Biochemist: Which surface of the target does this minibinder cover?

Structural biologist: A mostly helical face, plus an adjoining loop, of the excreted virulence factor EspC from Nocardia. All structures and binding effects here are computed, and would take experiments to confirm.

Biochemist: The target sequence is: MTDFHVCPQALRMQADEIKNTATHYETSARHIGEHRMARFTLGIFGQDVANVFNDTLTDVSDKLTKGKKTIASAGDGISACAKNYENLDADYYRKFGYINEQLGY

The 84-residue starting binder is: ESKEKKFFKIFRKKLEGIIEALKKIVEAAKKAPPDNKEARDIVIEALELLLKLLKVLSKEGGDDDEEVEEIIKEISELIKELAA

Predicted structure:
Amino acid sequence: MTDFHVCPQALRMQADEIKNTATHYETSARHIGEHRMARFTLGIFGQDVANVFNDTLTDVSDKLTKGKKTIASAGDGISACAKNYENLDADYYRKFGYINEQLGY
Amino acid sequence: ESKEKKFFKIFRKKLEGIIEALKKIVEAAKKAPPDNKEARDIVIEALELLLKLLKVLSKEGGDDDEEVEEIIKEISELIKELAA
């Protein structure tokens, strides 16, 4: 009958793993952007190819950065949910303790 | 001929670094909780963009290169693994 119970510790663990994934997305986006090449690395003949390569890396880095933001936002939401349930549990015990005192035990 | 070989050697060196970074993100995406399908799709789109670039550059280079073809195969396997 008391099976409707949220486990805040499990939510925090899930939120931590999600945020860790978001950090990996951010780190990889930066690393990929660092592989862009200088304009003349492929010589004058290769300038157009270098530009296409760099543009593609920029697109990939931008996608990973957007993914990091989406994942981090989801992790923040789960963390806030876990905190709310922890606060509700503390409030519940405080109210029961107060009621017991009022009853004169 | 030799300038084309130099061109592809520089390009391959950059790709190897990029693929190492993408392997790490694929492993992280696989460990994410089950509701991270959107994150997995984003990585797949990024890998597909890179795969498209490689196929164009390989065709434009004129000579087939075993190392470039291995990189194409590796990216394709990462996409398949992440989509599974």
């Amino acid at each position: 009958m008391t099976d409707f119970h949220v486990c805040p510790q499990a939510l925090r663990m899930q939120a931590d793993e999600i945020k860790n994934t978001a950090t990996h997305y951010e780190t990889s986006a930066r690393h990929i952007g660092e592989h862009r090449m200088a304009r003349f690395t492929l010589g004058i003949f290769g300038q157009d190819v270098a530009n296409v390569f760099n543009d593609t890396l920029t697109d990939v880095s931008d996608k990973l950065t957007k993914g990091k933001k989406t994942i981090a936002s989801a992790g923040d939401g789960i963390s806030a949910c876990a905190k709310n349930y922890e606060n509700l549990d503390a409030d519940y015990y405080r109210k029961f303790g107060y009621i017991n005192e009022q009853l004169g035990y | 001929e030799s300038k084309e070989k130099k061109f592809f050697k520089i390009f391959r060196k950059k790709l190897e670094g990029i693929i190492e970074a993408l392997k790490k993100i694929v492993e992280a995406a696989k460990k994410a909780p089950p509701d991270n399908k959107e994150a997995r799709d984003i990585v797949i789109e990024a890998l597909e963009l890179l795969l498209k670039l490689l196929k164009v550059l390989s065709k434009e280079g004129g000579d087939d290169d075993e190392e470039v073809e291995e990189i194409i195969k590796e990216i394709s396997e990462l996409i398949k693994e992440l989509a599974a």

Each round mutates the parent, meaning the best design so far. What does L15V+A28F+L53I do?

Structural biologist: It is predicted to diminish binding. These mutations alter hydrophobic side chains in binder helices 1 and 2, but neither the start nor the variant docks convincingly, so contacts cannot say why.

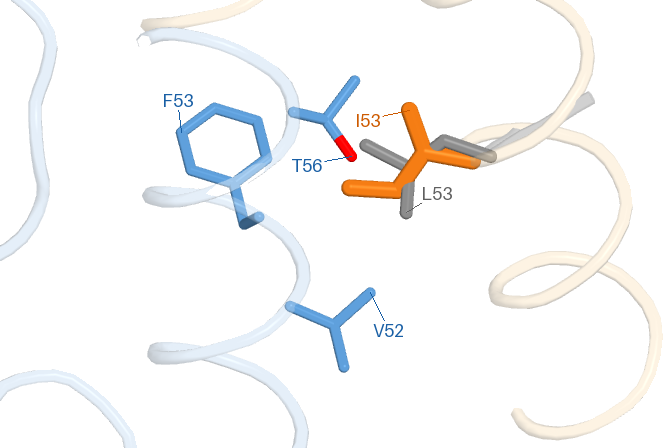
L53I near target V52, F53 and T56, with the old side chain gray, the new one orange and target residues blue. Only one of the repeated predictions is pictured each time, with dashes for its possible hydrogen bonds; only those that persist from model to model count as bonds in the text.

Biochemist: And E45T+A46E+L53A?

Structural biologist: The calculation disfavors it. Helix 2 has an acidic group shifted and a leucine trimmed, and the binder's placement remains uncertain.

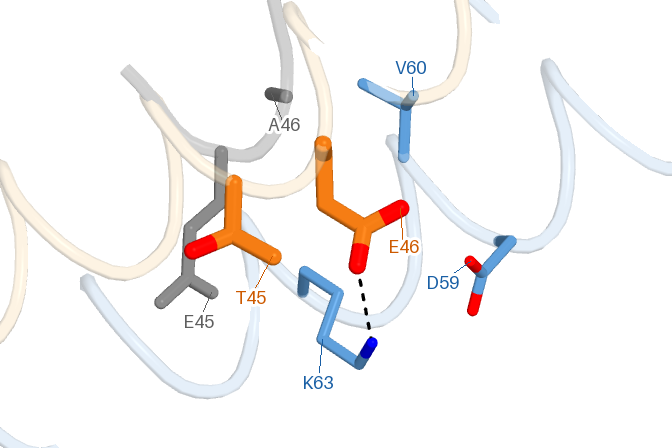
A46E and E45T beside target D59, V60 and K63.

Biochemist: What about L15A+I25R+E38L?

Structural biologist: The modelled interaction gets weaker. Helix 1 gives up two large hydrophobic side chains and helix 2 a charge, again with no reliable arrangement to interpret.

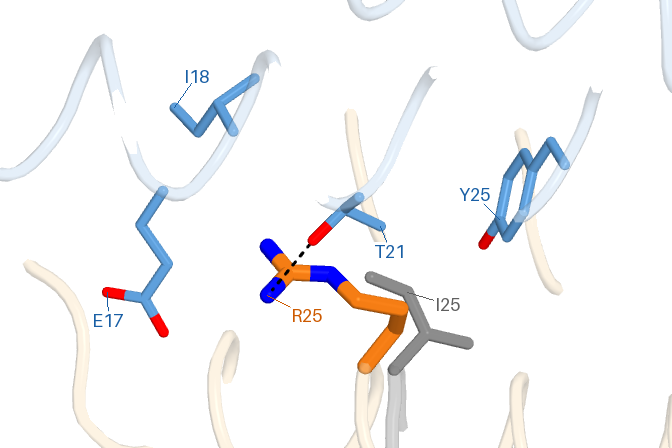
I25R near target E17, I18, T21 and Y25, with the old binder laid onto the new pose.

Biochemist: How does V56Y fare?

Structural biologist: It is predicted to boost binding, and becomes the parent. The binder now takes a defined position, with Y56 on helix 2 resting against target V52. The aromatic ring plausibly reaches hydrophobic surface that valine is too short to cover.

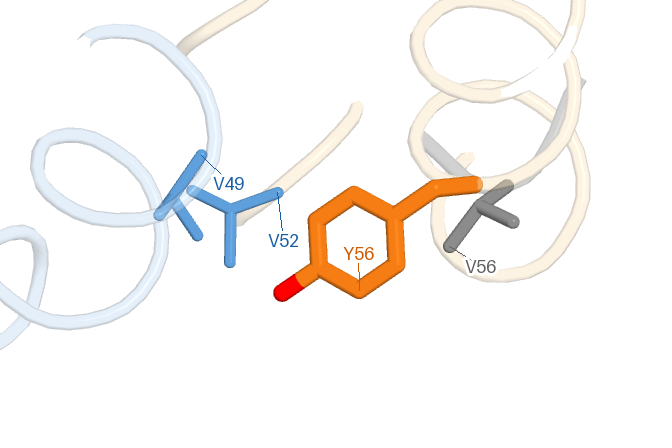
V56Y with target V49 and V52.

Biochemist: What happens with P33K+A39D+E45K?

Structural biologist: It is predicted to be severely damaging, and the docking becomes uncertain. In the parent, loop residue P33 touches target I18. On helix 2, A39 meets target I71 and hydrogen-bonds through its backbone to target Y25, while E45 forms a salt bridge with target K63. Aspartate may be unwelcome beside isoleucine, and lysine at 45 could repel target K63, but these effects are not separated.

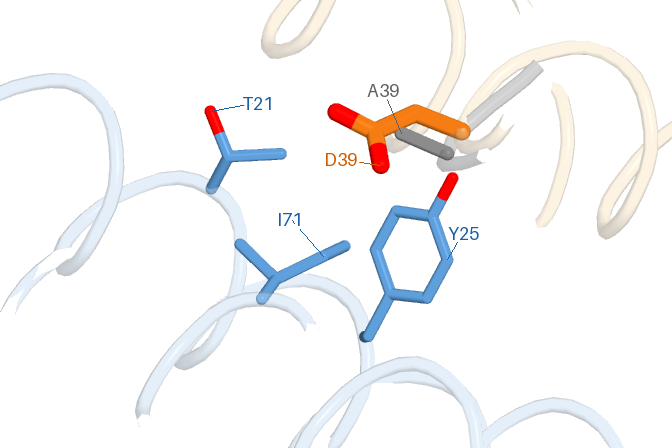
A39D among target T21, Y25 and I71.

Biochemist: And A46W alone?

Structural biologist: The modelled interaction gets much weaker. A46 on helix 2 sits against target V60, and with tryptophan there the binder has no dependable placement. The space probably accommodates only a small side chain.

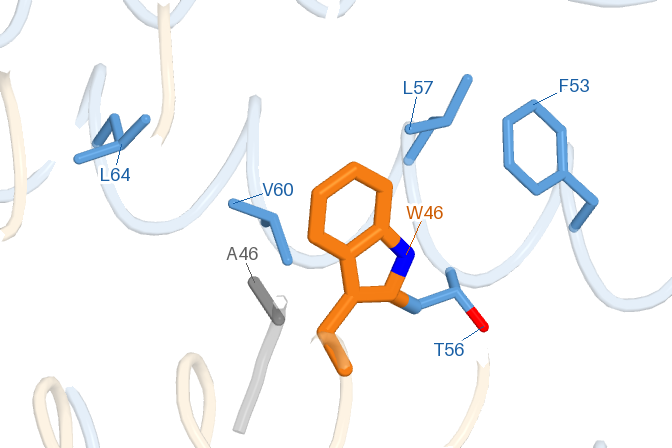
A46W with target F53, T56, L57, V60 and L64.

Biochemist: What does I25L do?

Structural biologist: It is predicted to stabilize the complex greatly, and is carried forward. Isoleucine on helix 1 contacts target Y25, S28 and L64; leucine keeps these and adds target H24. The two are isomers, so shape is the likely reason: branching farther from the backbone may fit this patch better, and also generally suits a helix.

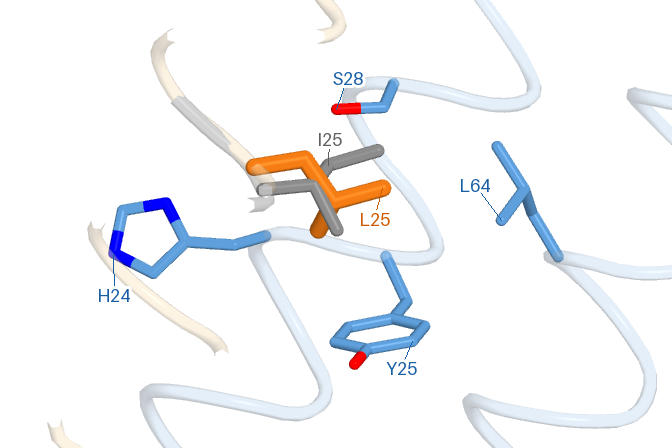
I25L against target H24, Y25, S28 and L64.

Biochemist: How about K14M+E45N+A46Y?

Structural biologist: It is strongly disfavored by the calculation, with no trustworthy docking. The parent's K14, on helix 1, hydrogen-bonds to the backbone of target H35 and lies along target H35, M37 and F53. Methionine lacks lysine's amino group, asparagine cannot keep the salt bridge to target K63, and tyrosine puts bulk at 46 again. Any of these could contribute.

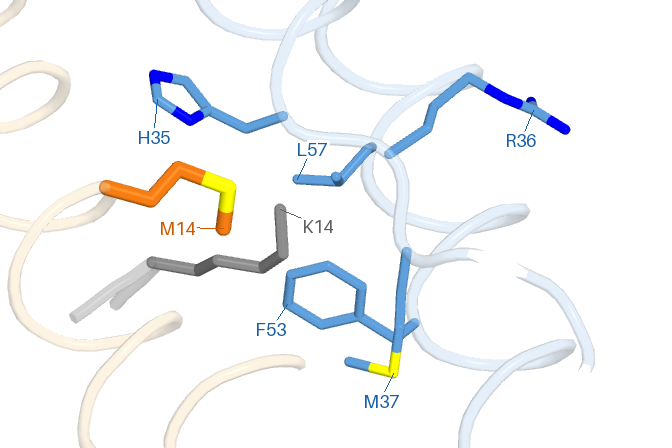
K14M near target H35, M37 and F53.

Biochemist: And F11M+A21I+N36H?

Structural biologist: That set is predicted to be advantageous, giving a new parent. On helix 1, A21 only grazes target S28 and H31, whereas isoleucine settles against both and reaches target I32. M11 retains phenylalanine's contacts with target M37, L42, V49 and F53, and loop position 36 still just brushes target I71. Fuller packing at 21 is a plausible explanation, though no variant isolates it.

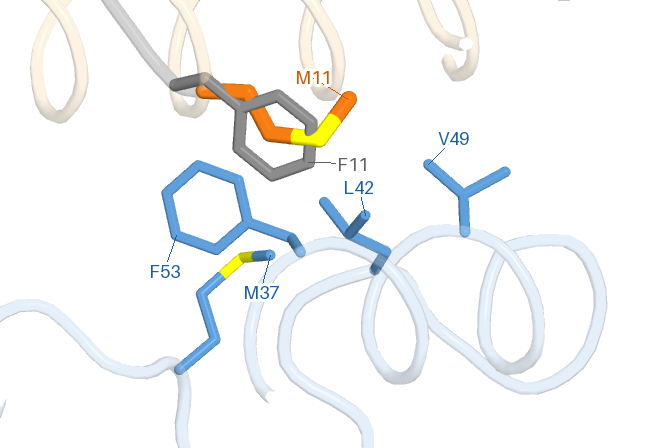
F11M among target M37, L42, V49 and F53.

Biochemist: What comes of I75F?

Structural biologist: It is predicted to destabilize the complex. Neither side chain at this helix 3 position contacts the target consistently, so the interface offers no explanation.

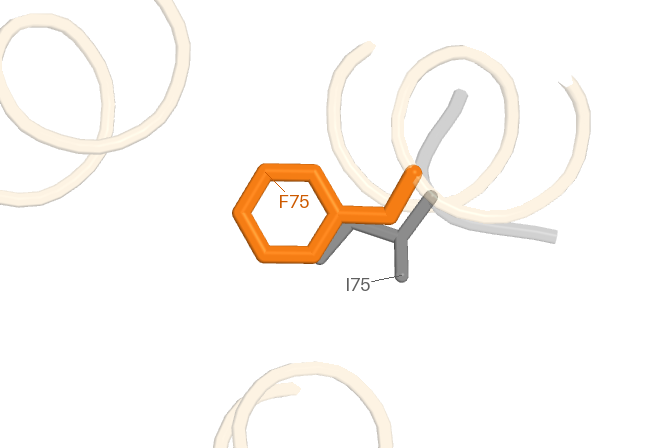
I75F, with no target residue close enough to draw.

Biochemist: And the round with P33K+L49I+Y56H?

Structural biologist: The modelled interaction weakens. K33 loses proline's contact with target I18, and H56 loses tyrosine's with target V49 and V52, while I49 still meets target D59, V60 and K63. Helix 1 shifts its contacts too: binder F7 and I10 gain some, and M11, I21 and L22 lose some. The hydrophobic packing given up at 33 and 56 may be the main cost.

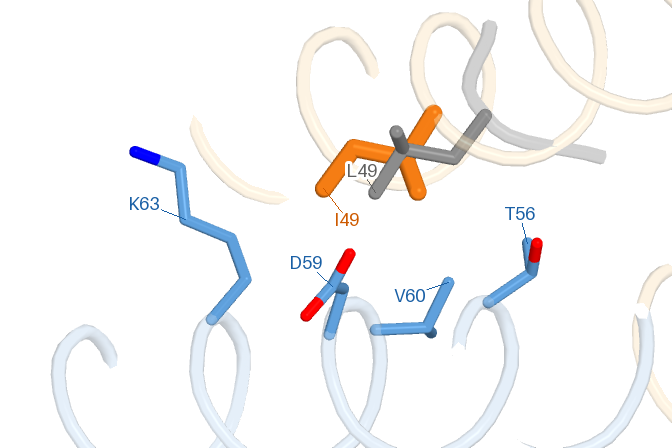
L49I beside target T56, D59, V60 and K63.

Biochemist: What about M11I+K14L+L15N?

Structural biologist: It is predicted to diminish binding sharply, leaving the placement unresolved. In the parent, all three helix 1 residues touch target F53. Polar asparagine probably suits that ring poorly, and leucine's side chain cannot replace lysine's hydrogen bond to target H35, but the blame cannot be apportioned.

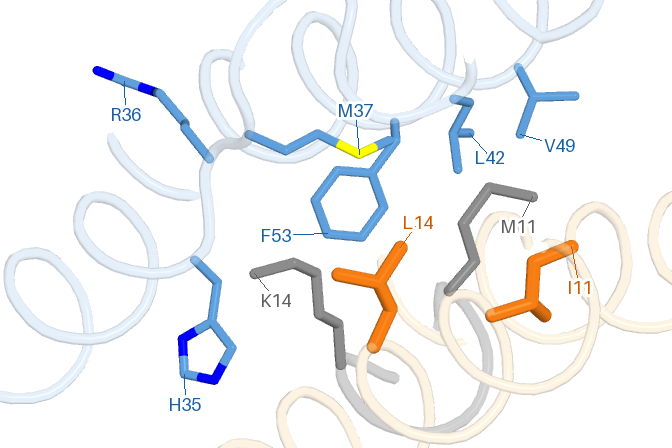
K14L and M11I with target H35, M37, L42, V49 and F53.

Biochemist: How does K14E+G17H+L49Y come out?

Structural biologist: The calculation disfavors it heavily. E14 hydrogen-bonds to target H35, but lysine's bond to that residue's backbone is gone, as is its packing against target M37 and F53. H17 leans on target H35, which glycine hardly reaches, and Y49 keeps leucine's partners. Binder F7 and A46 even gain contacts, so added contacts need not mean a better design. Losing K14 is a reasonable suspect.

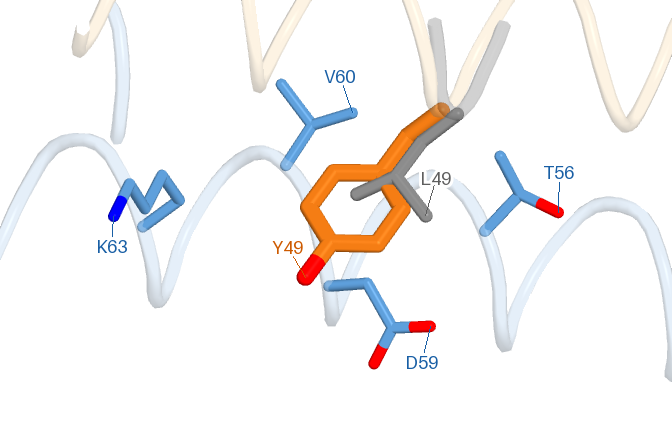
L49Y near target T56, D59, V60 and K63.

Biochemist: And E1S+F7M?

Structural biologist: The modelled interaction gets stronger, and both mutations join the parent. The binder's first residue has no lasting target contact either way, and M7 on helix 1 touches target L42 as phenylalanine does. The contacts leave this gain unexplained.

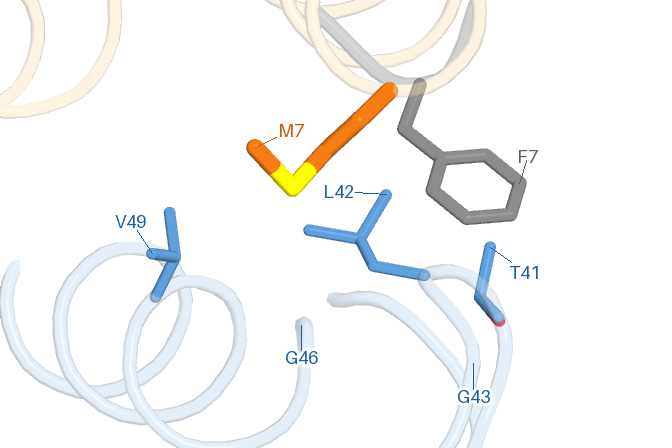
F7M with target T41, L42, G46 and V49.

Biochemist: What does L15M+I18R do?

Structural biologist: It is predicted to destabilize the complex substantially. M15 stays against target F53. Binder I18, on helix 1, nestles among target I32, H35 and L57; arginine still touches target I32 and L57 and hydrogen-bonds to the backbones of target I32 and H35. Although some packing appears elsewhere, binder K14 loses its hold on target H35, and binder I10 leaves target L42. Arginine may displace the lysine while bringing charge into a hydrophobic site.

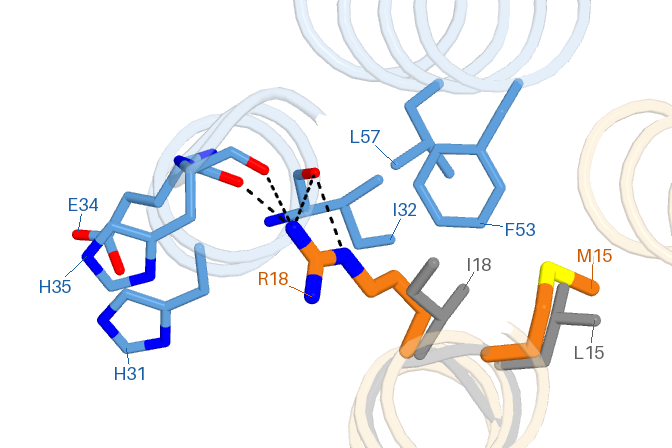
I18R and L15M near target I32, H35, F53 and L57.

Biochemist: How about L25H+H36I+E45D?

Structural biologist: This one is predicted to be very damaging. H25 hydrogen-bonds to target S28 but loses target L64, and the shorter D45 touches target K63 without a salt bridge. Binder A28 also parts from target H24. I36 sits more snugly than histidine, against target I18 and I71, which apparently does not compensate.

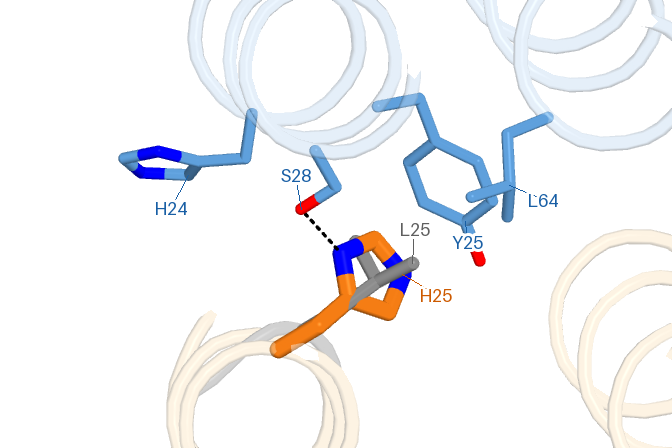
L25H among target H24, Y25, S28 and L64.

Biochemist: And G17E+D63K?

Structural biologist: It is predicted to be tolerated, with essentially no change, so the parent stays. E17 rests on target H35 and hydrogen-bonds to it, where glycine makes only glancing contact. Binder loop position 63 has no stable target partner before or after. The added bond brings no evident net benefit in this pair.

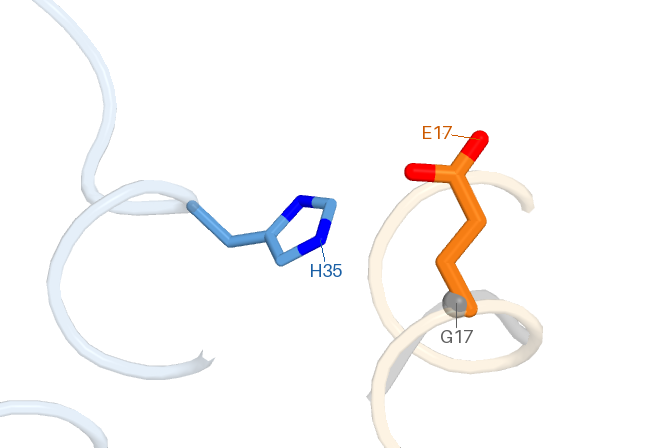
G17E beside target H35.

Biochemist: Which design is best overall?

Structural biologist: The one carrying E1S+F7M+F11M+A21I+I25L+N36H+V56Y. It is favored far above the start by the calculation, and its interface is confidently predicted. Its sequence is: SSKEKKMFKIMRKKLEGIIEILKKLVEAAKKAPPDHKEARDIVIEALELLLKLLKYLSKEGGDDDEEVEEIIKEISELIKELAA

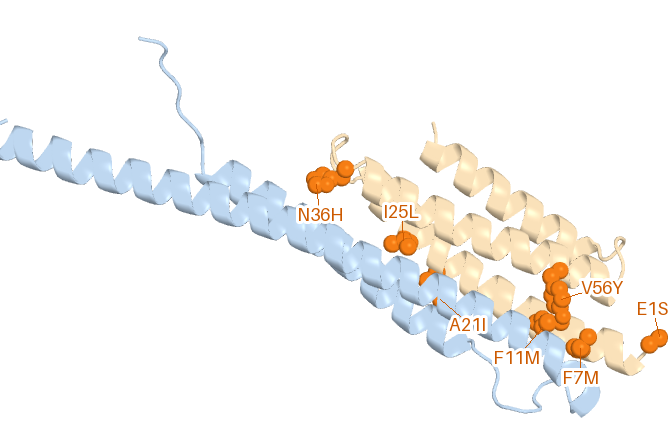
The whole final complex, with the target pale blue, the binder pale orange and side chains that differ from the start as orange spheres.

Biochemist: So what does this target want from a binder?

Structural biologist: The predictions favor a largely hydrophobic face built from two helices. Single mutations give the clearest guidance: leucine at binder position 25 against target H24, Y25 and L64; tyrosine at 56 over target V49 and V52; and small alanine rather than tryptophan at 46.

The evidence elsewhere comes from combined mutations and is less certain. It favors nonpolar binder M11 and L15 around target F53, binder I18 and I21 around target I32, and binder L49 on target V60, with binder P33 and A39 covering target I18 and I71. Two polar anchors look worth keeping: binder K14 to the backbone of target H35, and binder E45 to target K63.

The calculations argue against bulk at binder position 46, sets that put polar or charged side chains at 15, 18, 25 or 39, and trading either anchor for a new hydrogen bond.